# Fitting a nanobody to a bacterial growth inhibitor

Much of this bacterial growth inhibitor's surface mixes greasy side chains with acidic ones and exposed backbone. The problem for a nanobody was to cover the nonpolar parts without stranding polar groups away from water. The structures and binding outcomes here all came from computation, and nothing was measured.

Target sequence: MPNTIGSKFGDVVLVPFPFTDQTVSKKRPAVVVSSDAYHRDRPDVIVAAITSRIAKTAVSVGDVLIEDWREAGLVKASLIKPVFTTVEQRLILRKLGALQPTDLVALRTAIQQVIG

Starting nanobody: QVQLVETGGGLVQAGGSLRLSCAASGRTFGDYYMAWFRQAPGTEREFVALISRKGMAVYADSVKGRFVISRDNDKNMAYLQMNSLKSEDTAIYYCGAILVANRVFFVPSPSYDYWGQGTQVTVSS

Numbering is sequential along each chain, with no antibody scheme. All substitutions were in the nanobody, and each trial was compared with the template, meaning the best design so far.

## The CDR2 and CDR3 contact surfaces

Trial 1 made M56->I, R103->Y and V107->T in the starting design, which had no reliable pose from which to read contacts. Predicted binding improved, and all three entered the template. I56 lay against target L65, E67 and A77, Y103 against target A106, and T107 against target V61. Better nonpolar packing may have helped, though no substitution could be credited individually.

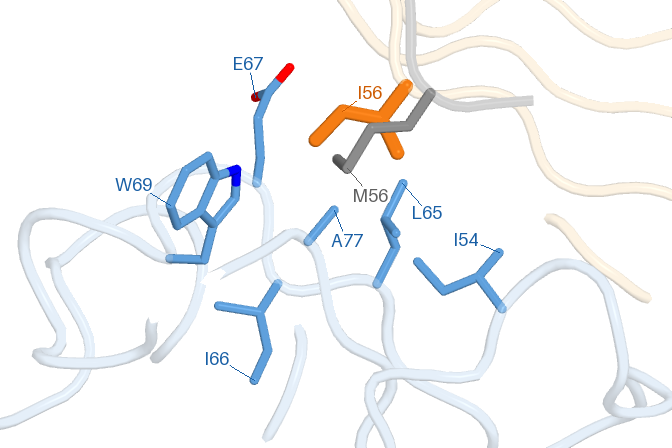
M56->I near target L65, E67 and A77, with the old side chain gray, the new one orange and target residues blue. Throughout, dashed lines are the polar contacts of just the one model drawn; the description keeps to bonds found in a majority of the models.

Trial 2 replaced those same residues, and their new contacts, with I56->M, Y103->R and T107->L. This was predicted to weaken binding. M56 still reached target L65 and A77, trading E67 for I54, but R103 and L107 found no steady partners. Nanobody F105 picked up target V59, apparently too little to compensate.

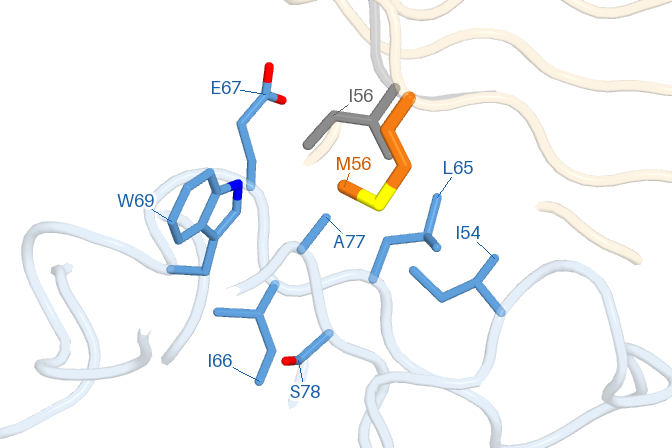
I56->M beside target I54, L65, E67 and A77.

Trial 3 tested V104->P, where valine had rested on target Q113. The substitution was predicted to strengthen binding and was kept. Proline met target V61, while neighboring Y103 gained hydrogen bonds to the backbone of target G62 and D63, although nanobody Y33 lost its bond to target E67. Proline restricts backbone rotation, so it may have favored a better-fitting CDR3 shape.

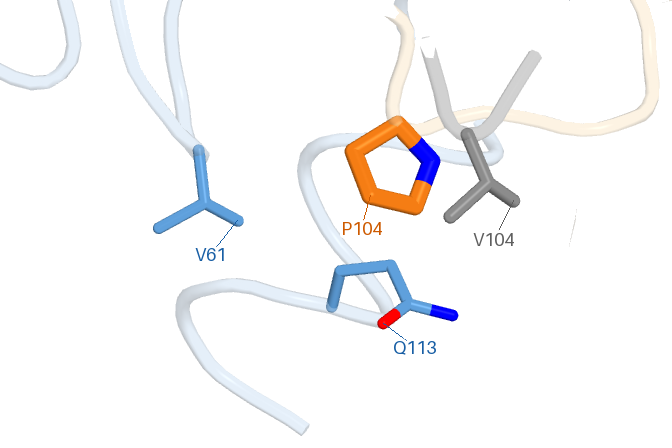
V104->P with target V61 and Q113.

Trial 4 combined Y33->W, L50->Q and F105->Y. Y33 had leaned on target E67, while L50 and F105 only grazed target L65 and A106, respectively. Predicted binding fell sharply, and no credible pose remained. Extra bulk at 33 or added polarity at the other two positions could have been responsible.

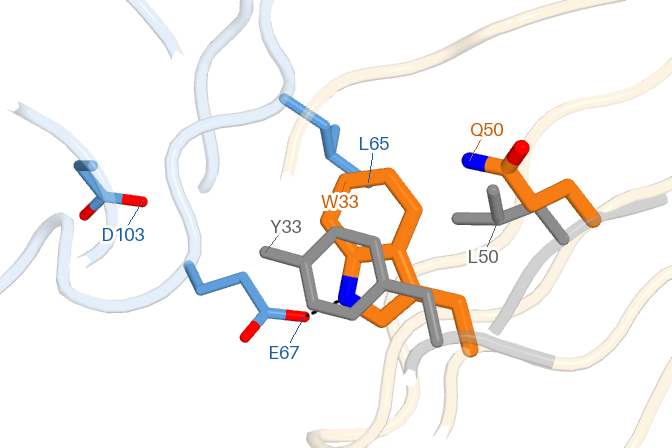
Y33->W and L50->Q near target L65 and E67.

## CDR3 and its neighbors along the target's V59 loop

Trial 5 introduced A101->G, Y103->R and F106->M. A101's backbone had hydrogen-bonded to target T109. Y103 had bonded to the target's G62 and D63 backbone and touched V64, T109 and A110, while F106 covered target V59, S60, D63 and L79. Binding was predicted to be much weaker. G101 made a backbone bond to target A106, but R103 merely brushed T109 and M106 kept only V59. Losing two broad aromatic surfaces together was a plausible cause.

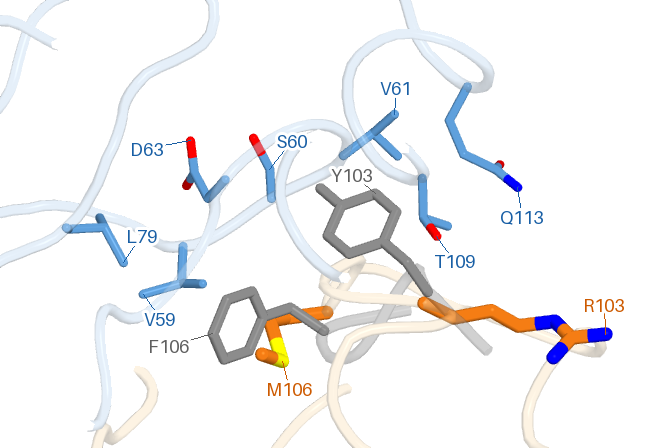
Y103->R and F106->M near target V59, D63, L79 and T109.

Trial 6 made P108->L at a position with no steady target contact. Predicted binding was greatly reduced. Leucine reached target V59, but the pose shifted: nanobody F47 lost V59, and R53 lost target T102. New contacts from P104 to target A106 and T109 did not rescue it. The proline had probably been shaping the loop.

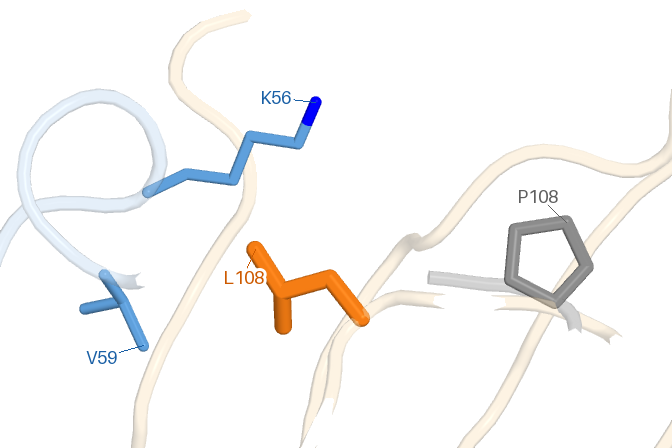
P108->L near target K56 and V59, with the old nanobody laid onto the new pose.

Trial 7 brought L50->T, R53->Y and Y59->W. L50 had skimmed target L65, and Y59 had no steady partner. R53 had formed a salt bridge and backbone hydrogen bond with target E67, and also bonded to target T102. The set was predicted to weaken binding severely, leaving no dependable pose. Tyrosine cannot replace arginine's charge, making that substitution a suspect, though it was not isolated.

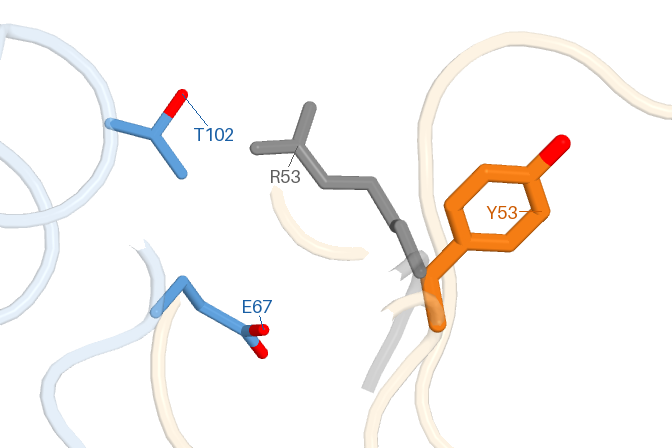
R53->Y beside target E67 and T102.

In trial 8, Y103->R and F106->I replaced the two rings lying along the target's V59 to V64 stretch, and T107->G removed a light touch on target S60 and V61. Predicted binding dropped steeply. The pose moved, I106 retained only target V59, and neither R103 nor G107 held a contact. Lost surface and a looser backbone may both have contributed.

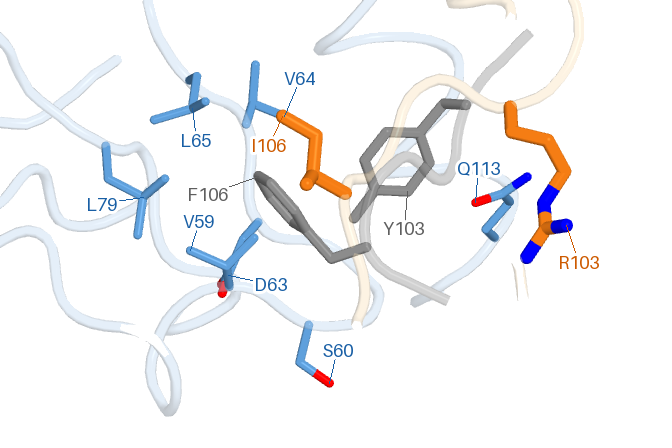
Y103->R and F106->I near target V59, D63, V64 and L79.

Trial 9 tried V100->P, Y103->R and P104->V, whose original residues had met target T102, the G62 region and V61, respectively. Modelled binding was far weaker, with no trustworthy pose. Moving a proline within CDR3 could have distorted the loop, but the tyrosine's simultaneous removal clouded the interpretation.

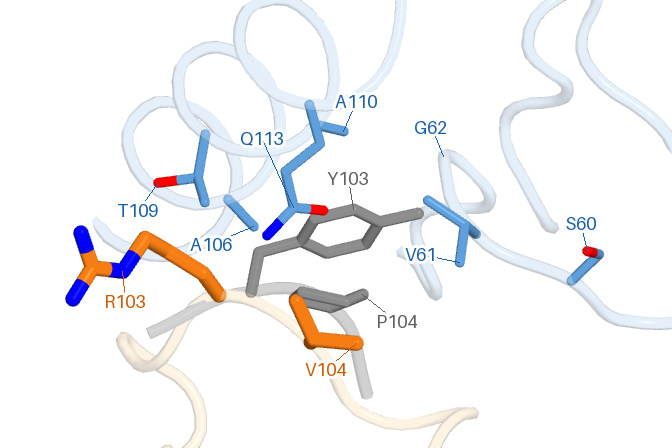
Y103->R and P104->V near target V61, G62, T109 and Q113.

## The E67 patch and the adjoining helix

Trial 10 made only Y33->F, removing the hydroxyl from a ring that rested on target E67. Predicted binding was reduced. Phenylalanine kept that contact, but nanobody R53 lost its hold on target T102. The cost in this template may therefore have been indirect.

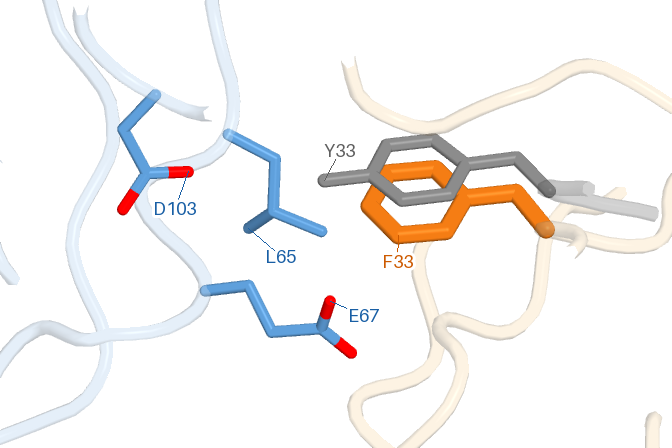
Y33->F near target L65, E67 and D103.

Trial 11 combined R53->G, Y103->R and F106->M, replacing the salt-bridge partner of target E67 and the rings on the target's V59 to V64 stretch. A large loss of binding was predicted, and no pose could be trusted. Several contact points had probably been disrupted at once.

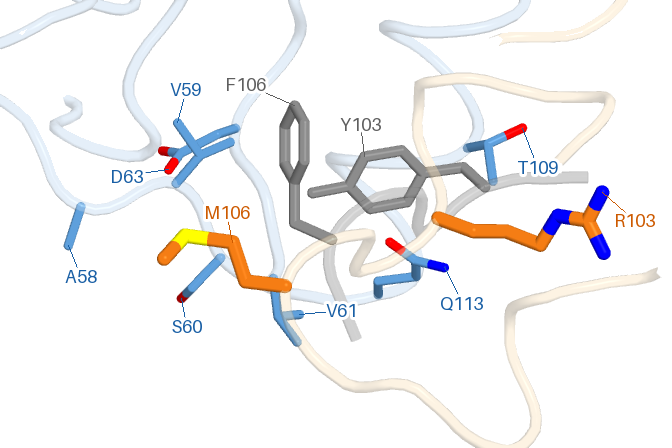
Y103->R and F106->M beside target V59, S60, D63 and T109.

Trial 12 tested Y103->R alone, at the residue spanning the target's G62 loop and its helix at T109 and A110. This too was predicted to weaken binding greatly, leaving the pose unresolved. In this template, a flexible, charged side chain apparently could not supply the ring's packing and backbone hydrogen bonds.

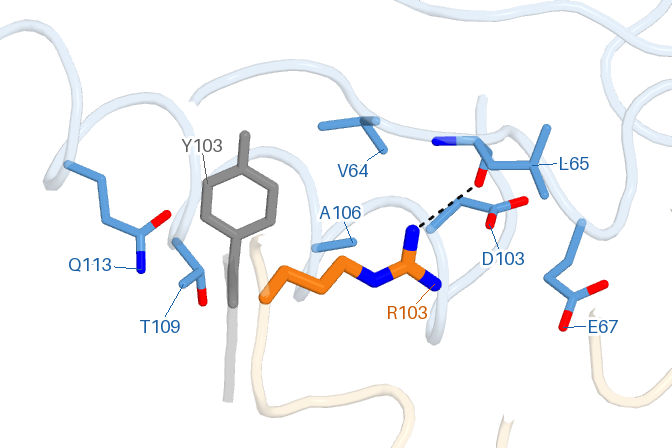
Y103->R near target V64, A106, T109 and Q113.

Trial 13 made S52->R, R53->K and I56->A. S52 had hydrogen-bonded to target E67, R53 had paired with its charge, and I56 had covered target L65, E67 and A77. Predicted binding was much reduced, with no reliable pose. Added positive charge was evidently not enough, perhaps because arginine crowded the serine's space or alanine left a gap.

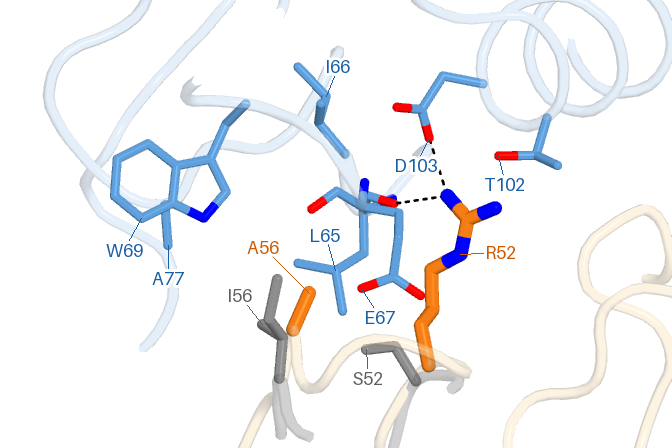
S52->R and I56->A near target L65, E67 and A77.

Trial 14 joined Y33->F, Y103->R and P110->G. Y33 had touched target E67, Y103 had spanned the target's loop and helix, and P110 had no steady contact. The combination was predicted to strengthen binding greatly and became the template. F33 now reached target L65 as well as E67, and P104 settled onto target A106, T109 and A110. Neither R103 nor G110 held a contact, and R53 lost target T102.

The first two substitutions had each reduced predicted binding alone, so context mattered. Glycine may have let CDR3 reseat against the helix, but P110->G was never tried separately.

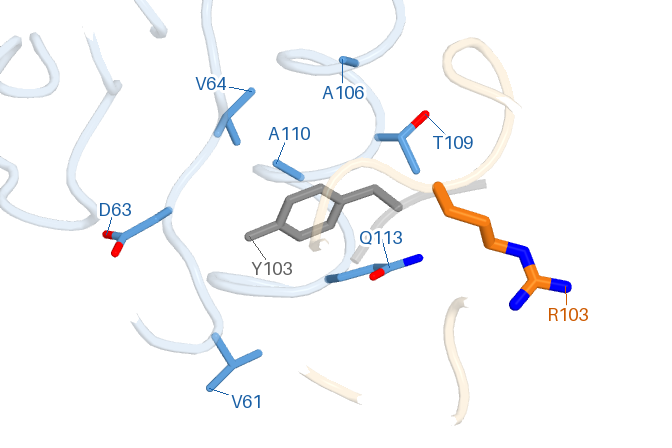
Y103->R near target D63, V64, T109 and A110.

Trial 15 made N102->K, where asparagine had just brushed target T109. Predicted binding declined sharply. Lysine found no steady partner, P104 lost target T109 and A110, and nanobody V58 lost target I54, although F105 gained T109. The asparagine may have supported the loop's shape, since its own slight contact hardly explained the loss.

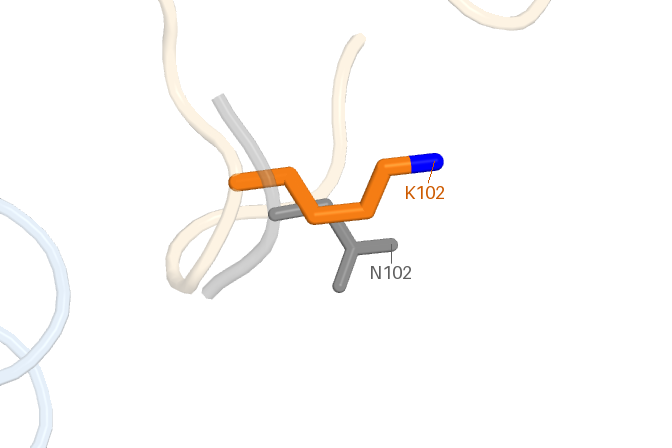
N102->K, with no target residue close enough to draw.

Trial 16 combined R53->K, N102->L and F106->N. R53 had paired with target E67, N102 had grazed target T109, and F106 had covered target V59, D63 and L79. Binding was predicted to be far weaker, and no convincing pose emerged. A small amide seemed poorly suited to the patch under F106, though the other substitutions could have contributed.

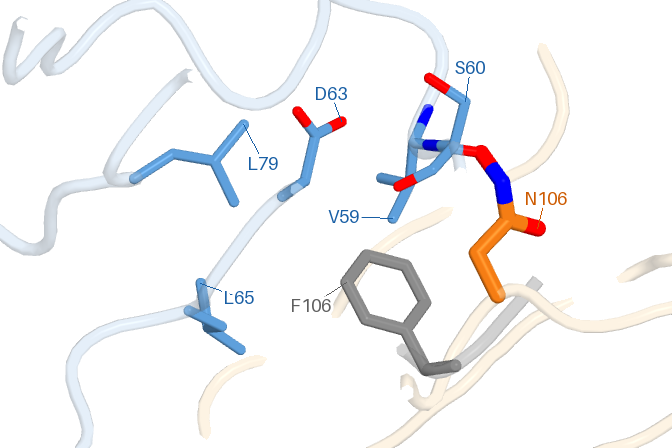
F106->N near target V59, D63 and L79.

## The whole interface

The best design came from trial 14, with a confidently modelled interface and far better predicted binding than the start. It carried Y33->F, M56->I, V104->P, V107->T and P110->G, with position 103 back at its original arginine.

Final nanobody: QVQLVETGGGLVQAGGSLRLSCAASGRTFGDYFMAWFRQAPGTEREFVALISRKGIAVYADSVKGRFVISRDNDKNMAYLQMNSLKSEDTAIYYCGAILVANRPFFTPSGSYDYWGQGTQVTVSS

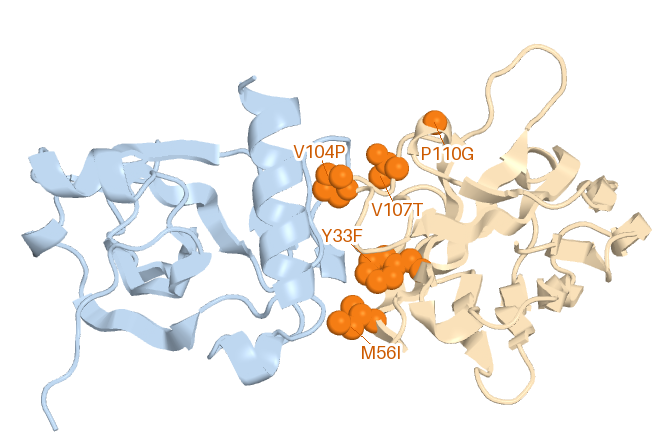
The final complex, with the target pale blue, the nanobody pale orange and side chains that differ from the start as orange spheres.

The predictions favored a polar clasp on the target's acidic patch. Nanobody S52, R53 and K54 hydrogen-bonded to target E67, with salt bridges from R53 to E67 and from K54 to target D68. Nonpolar F33 and I56 covered the adjacent target L65.

They also favored hydrophobic CDR3 side chains between the target's loop and helix: P104 on the helix, F105 against target V61, V64, A110 and V114, and F106 on target V59 and L79. Nanobody F47 and V58 added packing on V59, while polar T107 and K64 bonded to exposed target backbone.

The predictions disfavored P108->L and N102->K, although the original residues made little direct contact when replaced. Every combination replacing R53 or F106 also fared badly, without isolating either. The preferences at nanobody positions 33 and 103 depended on context: phenylalanine and arginine were favored only together and alongside G110.